Designing a minibinder for the phosphohistidine phosphatase SixA from Colwelliaceae

Target sequence: MQIFVMRHGQAEMVAPTDALRPLTENGVEEAKVIGQWLREKNQPFDCIFVSPYTRAQQTADALISQLSNVANRQTLKIITPEDNAKDVHDYLDAVCGAEQYQNILLVSHMPLVSYLVAELTSDHAMPIFQTASVAQIEYDMDKMLGELITLISPNDIKL

Starting binder sequence: MMSDSEKEELLEIIDDYIEKVKGNPNLVRIFRSFKRMLKNGELEDSDLDSFFETYLVARRKGYIV

Co-folded model of the target and the binder:
């Protein structure tokens, strides 16, 4: 099973509330670059889970616009910046077991994305995510743990 | 690029935040990672955005005023 953990793209600093901060034009482009990279790898997704925050929703819009094999997209209220990685882990084990998902992606925020990598991997590494960076985890459902395969930022792709 | 004086100011801020968040092991680990990156010359401008987002979470949780 593959779990992808993605941080939202670059966001505007000024908005009525933090939850409403939209992506910058560069943030939209960052998400499209990652989407193109995933499309070139022919990466399918059974479900893409997205934080309710505007910048995450807009990141998913831009990302998915570049993909061709996405079966479902859902807003997931428990992947906001302040949420708990253990609660997310428990949720994913329940849902992915029930739905038999093989390939999922989460669009979330710092610091939670770093906590999720530590929570989901056997070495408990806690990397720092740049905007629109995506971590790929090879996840073992029987062990309920995985291995970090790669962490890619838009700058690593060098368009 | 940060000047040397800006790097020293940020190091002092990070050390202050590590002390303030000592009740939260995950926040301590994240701020220690930022400290290590800054000391090693590995902290890029895009990592400052990650630092700011982490600070906002620590503030909302009541660790930092």
């Amino acid at each position: 099973m593959q779990i992808f953990v993605m941080r939202h793209g670059q966001a505007e600093m000024v908005a009525p509330t933090d939850a409403l901060r939209p992506l910058t034009e560069n943030g939209v482009e960052e998400a499209k670059v990652i989407g193109q990279w995933l499309r070139e790898k022919n990466q399918p997704f059974d479900c893409i889970f997205v934080s309710p925050y505007t910048r995450a929703q807009q990141t998913a819009d831009a990302l998915i616009s570049q993909l061709s094999n996405v079966a479902n997209r859902q807003t997931l209220k428990i992947i906001t910046p302040e949420d708990n990685a253990k609660d997310v882990h428990d949720y994913l084990d329940a849902v992915c077991g029930a739905e038999q998902y093989q390939n999922i992606l989460l669009v979330s925020h710092m610091p939670l994305v770093s906590y999720l990598v530590a929570e989901l991997t056997s070495d408990h590494a806690m990397p720092i995510f740049q905007t629109a960076s995506v971590a790929q985890i090879e996840y073992d459902m029987d062990k309920m743990l995985g291995e970090l395969i790669t962490l890619i930022s838009p700058n690593d792709i060098k368009l | 690029m940060m000047s040397d004086s800006e790097k020293e100011e940020l190091l002092e801020i990070i050390d202050d935040y590590i002390e303030k968040v000592k009740g939260n092991p995950n926040l301590v680990r994240i701020f220690r990672s930022f400290k290590r990156m800054l000391k090693n010359g590995e902290l890029e401008d895009s990592d400052l955005d990650s630092f700011f987002e982490t600070y906002l979470v620590a503030r909302r949780k009541g660790y930092i005023v």

All structures and binding effects described here are computed, not measured.

Step 1. Is D47T+L56R likely to strengthen binding? Prediction: Yes, likely. On binder helix 3, D47 only grazes the target, whereas T47 rests against target Q130. R56 forms a salt bridge with target D18, which L56 hardly reaches, although binder R60 loses its own bridge there. Either replacement may help, and both enter the best design so far.

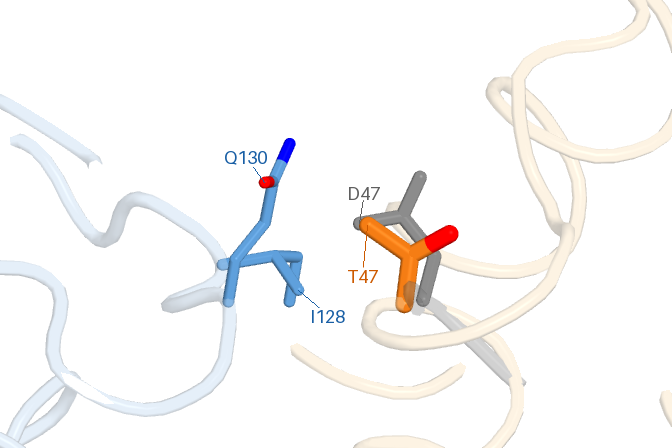
D47T beside target I128 and Q130, with the old side chain gray, the new one orange and target residues blue. In every panel, a dashed line is a polar contact in that particular model; the text goes by what most predictions agree on, which may be fewer bonds.

Step 2. Briefly: R36E+D49E and binding? Prediction: Greatly impairs it. Position 36, on helix 2, has no steady target contact either way. The longer E49 trades aspartate's salt bridge with target R7 for contact with target Q10, and the binder shifts. Neither replacement can be singled out, and both are dropped.

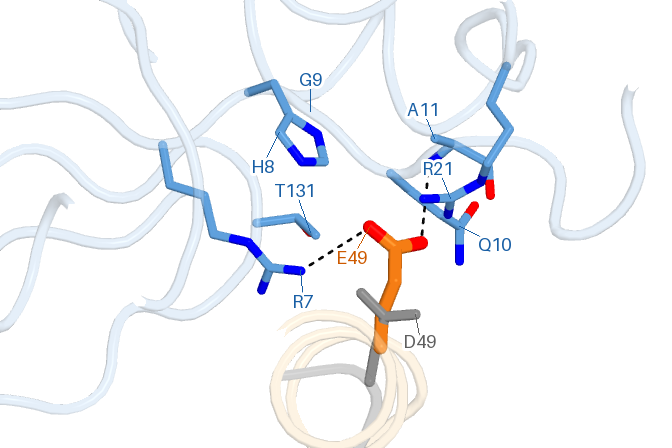
D49E near target R7 and Q10.

Step 3. Would M37Y+D49E+S50A tighten or loosen the grip on the target? Prediction: Tighten it. Y37, like methionine, lies against target I128. E49 gives up the salt bridge to target R7, and binder E53 gains one. A50 loses serine's hydrogen bonds to target R7 and the F129 backbone but still touches target M110, a plausible nonpolar match. All three join the best design so far, with the credit shared.

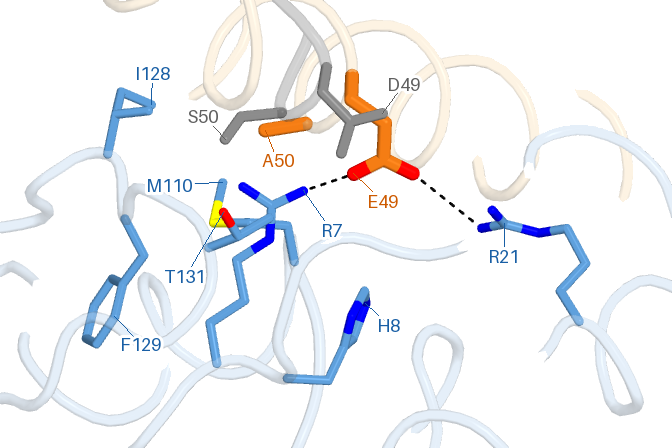
S50A and D49E near target R7, M110 and F129.

Step 4. Does I30E+K61Y reduce binding to the target? Prediction: Yes, sharply, and no reliable bound arrangement emerges. I30 on helix 2 normally sits against target M110, Y115 and M126, a hydrophobic patch where a charge is probably costly. Y61 also replaces a lysine that hydrogen-bonds to the backbone of target E82. Both are discarded.

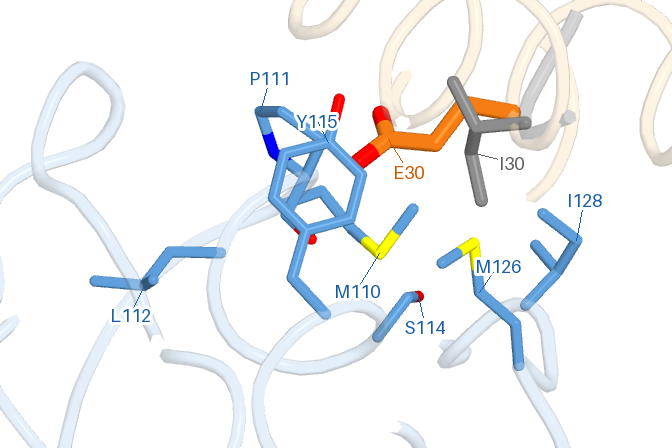
I30E overlaid on the earlier design's pose, near target M110, Y115 and M126.

Step 5. Is the L27A+R29S+K61H variant expected to keep, gain or lose binding? Prediction: Likely to lose a great deal. Position 27 only brushes target Y115 either way. S29 still touches target M126 but lacks arginine's hydrogen bond to the target H124 backbone, and H61 scarcely reaches target E82. Losing both backbone bonds may explain the decline, and the variant is dropped.

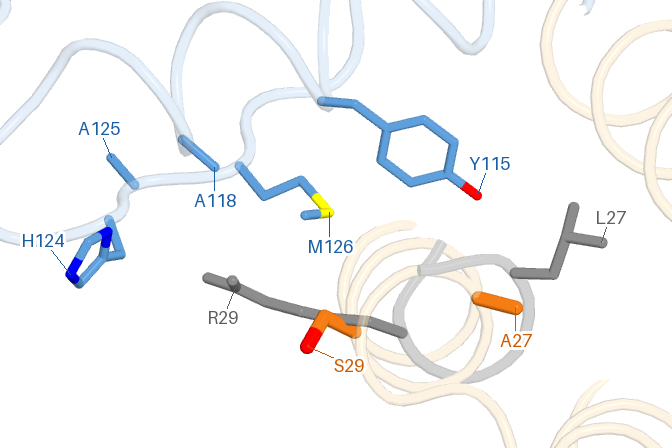
R29S and L27A near target Y115, H124 and M126.

Step 6. Does Y37R+F52Y improve binding, or is it a liability? Prediction: It's a liability. R37 still meets target I128, while position 52 has no steady target contact before or after. A charged side chain may suit isoleucine less well than a ring does, but the contacts leave this unsettled. Neither is kept.

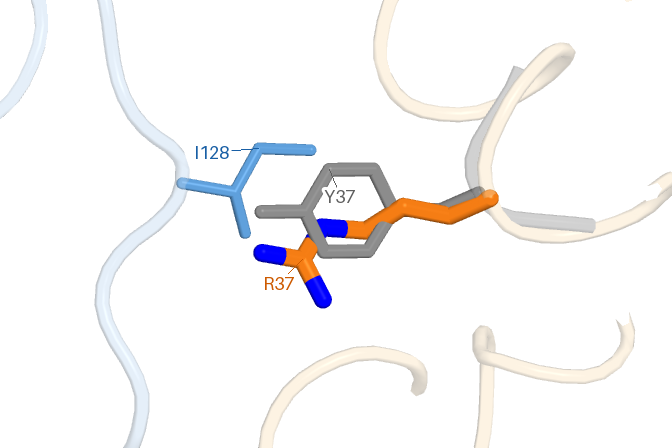
Y37R beside target I128.

Step 7. Is S46P+R60N+K61R likely to strengthen binding? Prediction: No, it probably weakens it greatly. On helix 3, P46 keeps the backbone hydrogen bond to target R7 but loses serine's bond and packing with target T131. Neutral N60 replaces salt bridges to target D18 and E82 with a hydrogen bond to E82, which R61 hardly reaches. Both ends of the helix lose contacts, and the variant is discarded.

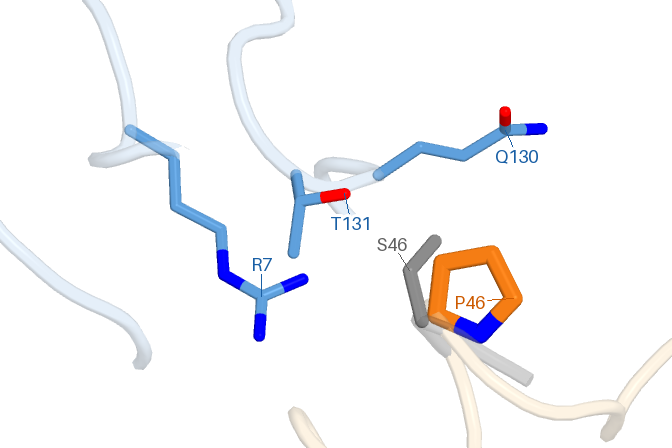
S46P near target R7, Q130 and T131.

Step 8. Briefly: Y37I+S46Q+R60N and binding? Prediction: Impairs it. I37 still touches target I128, and Q46 keeps serine's contacts while adding a hydrogen bond to target T131. N60 again forfeits both salt bridges, suggesting that charge matters there, though binder I30 and T47 also lose some packing. None is kept.

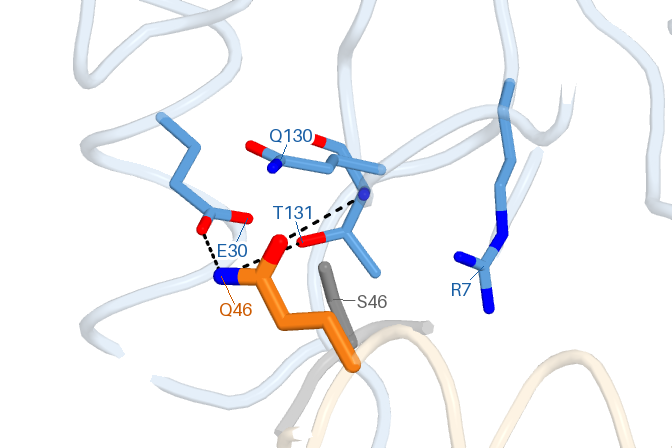
S46Q near target R7, E30, Q130 and T131.

Step 9. Would V21T+S33L+R60K tighten or loosen the grip? Prediction: Neither, likely. Position 21, on helix 1, makes no steady target contact. On helix 2, L33 adds target M126 to serine's contact with target I128. K60 loses the bridge to target D18 but keeps the one to E82, which may suffice. The best design so far stands.

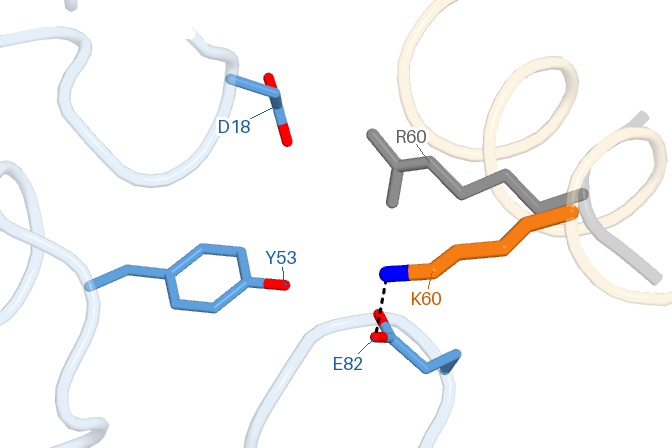
R60K near target D18 and E82.

Step 10. Does L27K+A50R+E53D reduce binding? Prediction: Yes, severely, leaving no dependable model of the complex. Binder E53 normally bridges target R7, R21 and R55 and hydrogen-bonds to H8, so the shorter aspartate may fall short. R50 puts bulk and positive charge where alanine meets target M110, and K27 replaces a leucine that grazes target Y115. The causes cannot be separated, and all three are dropped.

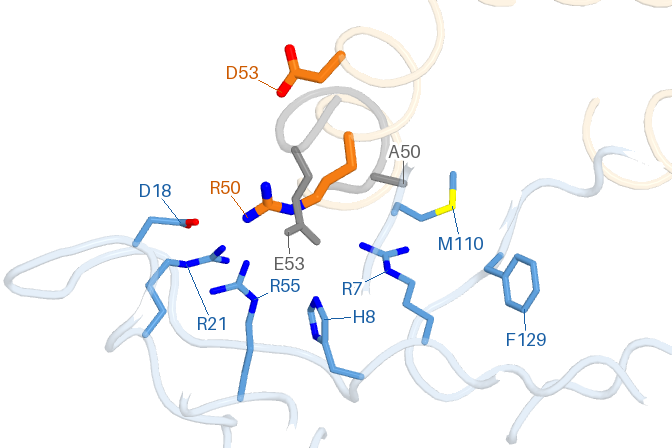
A50R and E53D near target R7, R21, R55 and M110.

Step 11. Is F34W+Y37V+V57Q expected to keep, gain or lose binding? Prediction: Likely to lose it heavily, with no trustworthy placement on the target. Binder F34 and Y37 both normally touch target I128, so enlarging one and shrinking the other may spoil the fit. Q57 puts a polar group where valine nestles against target P81, E82 and P111. None is retained.

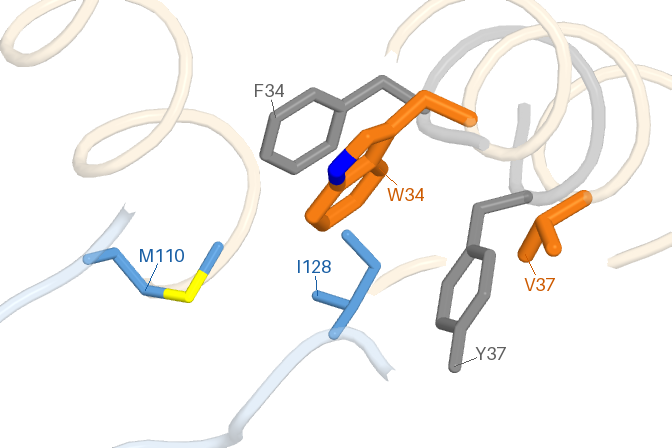
F34W and Y37V overlaid on the earlier design's pose, near target M110 and I128.

Step 12. Does D15E+R60K improve binding, or is it a liability? Prediction: Neither; it's about neutral. Position 15, on helix 1, has no steady target contact. K60 again bridges target E82 alone, suggesting that arginine's extra link to target D18 is dispensable. The best design so far is unchanged.

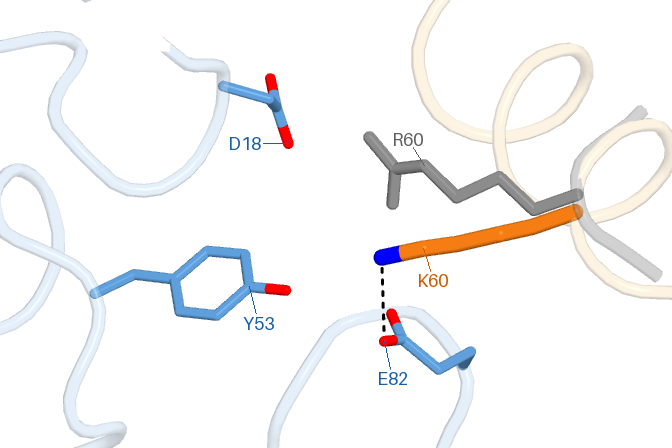
R60K beside target D18, Y53 and E82.

Step 13. Is N26S+R56L+V57M likely to strengthen binding? Prediction: No, it probably weakens it greatly. S26 keeps asparagine's contact with target Y115 and adds a backbone hydrogen bond to it. L56 loses the bridge to target D18, and the longer M57 loses target P81. Binder E53 also loses its bond to target H8, hinting at a disturbed fit along helix 3. The variant is set aside.

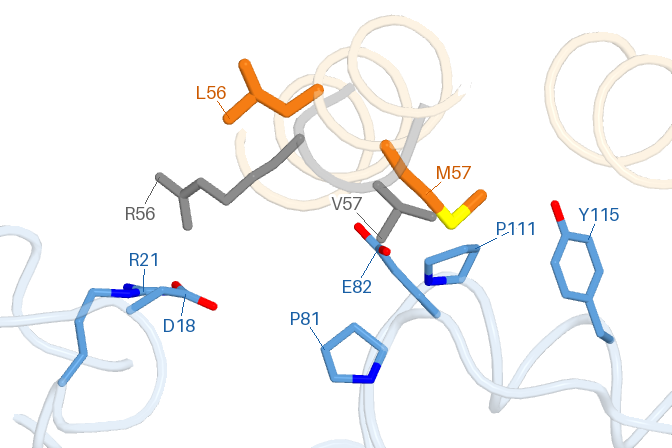
V57M and R56L near target D18, P81, E82 and P111.

Step 14. Briefly: M2L+Y37R+R60K and binding? Prediction: Impairs it. Position 2, in the binder's opening loop, has no steady target contact, and K60, bridging target E82, was tolerated earlier. That points to R37, which still touches target I128 but, as in step 6, may be a poorer partner than tyrosine. None is kept.

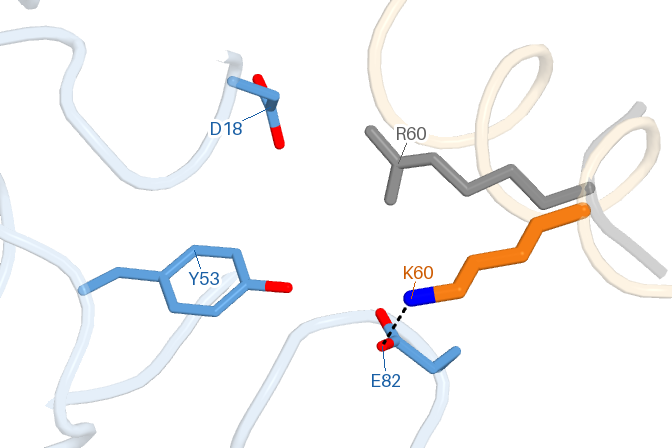
R60K with target D18, Y53 and E82.

Step 15. Would D15E+E49D+R56L tighten or loosen the grip? Prediction: Neither, likely. E15 makes no steady target contact. D49 restores the salt bridge to target R7, while L56 gives up the one to target D18. These changes may cancel, or both may matter little; either way, R56L alone seems unlikely to explain step 13. The best design so far stays.

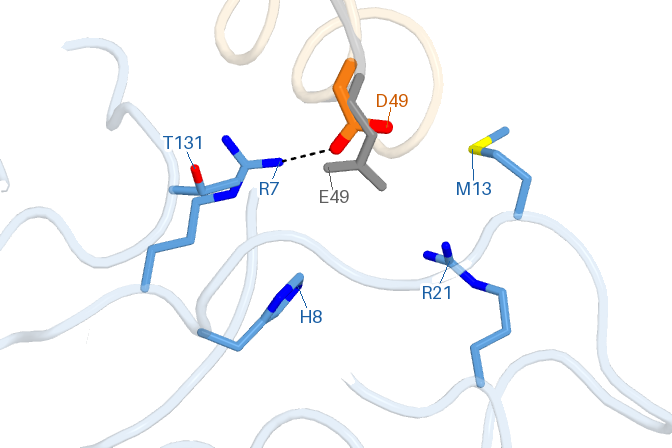
E49D near target R7 and T131.

Step 16. Does F34H+R56Y reduce binding? Prediction: Yes, it reduces it. H34 still meets target I128 but is more polar than phenylalanine, and Y56 loses steady contact with target D18. Binder S46 and T54 also lose links to target T131 and P111, respectively. Since step 15 tolerated losing R56, H34 is the likelier cause, though it is not isolated. Both are dropped.

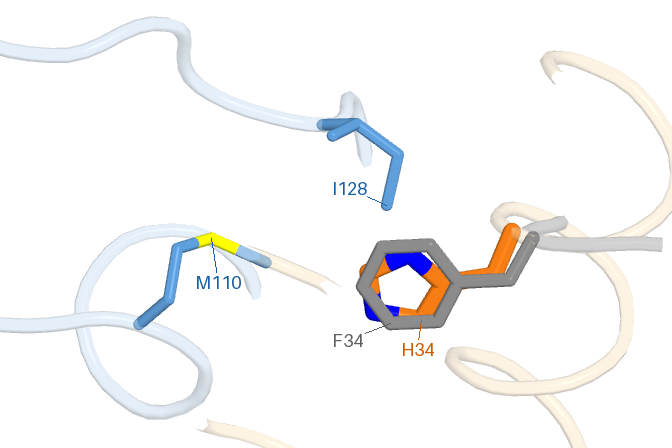
F34H near target M110 and I128.

The best design overall comes from step 3 and carries M37Y+D47T+D49E+S50A+L56R. Its modelled interface is confident, and it is predicted to bind far better than the starting design.

Final binder sequence: MMSDSEKEELLEIIDDYIEKVKGNPNLVRIFRSFKRYLKNGELEDSTLEAFFETYRVARRKGYIV

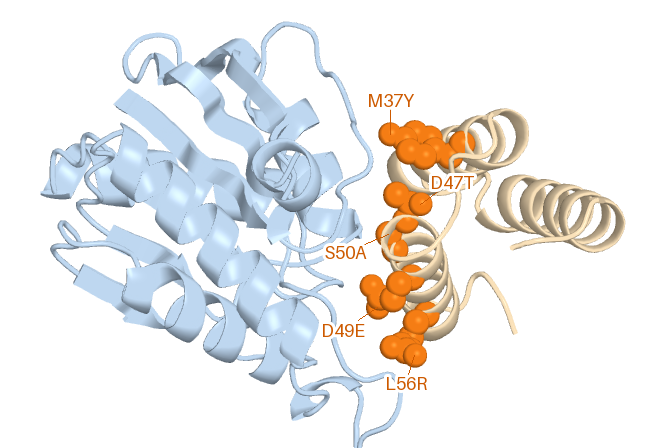
The final complex, with the target pale blue, the binder pale orange and side chains that differ from the start as orange spheres.

What does this target want from a binder? On helix 2, the predictions favor hydrophobic I30 against target M110, Y115 and M126, aromatic F34 and Y37 against target I128, and R29 reaching the target H124 backbone. On helix 3, they favor S46 beside target T131, small A50 against target M110, acidic E53 among the target arginines, and compact V57 against target P81 and P111. Target E82 appears best served by arginine or lysine at binder position 60 and lysine at 61. Binder positions 15, 21, 33, 49 and 56 look more forgiving.

Because the replacements came in groups, these preferences are inferences. The predictions argue against charge at binder positions 30 and 37, a more polar ring at 34, proline at 46, bulk at 50, a shorter acid at 53, longer side chains at 57, and losing the positive charge at 60.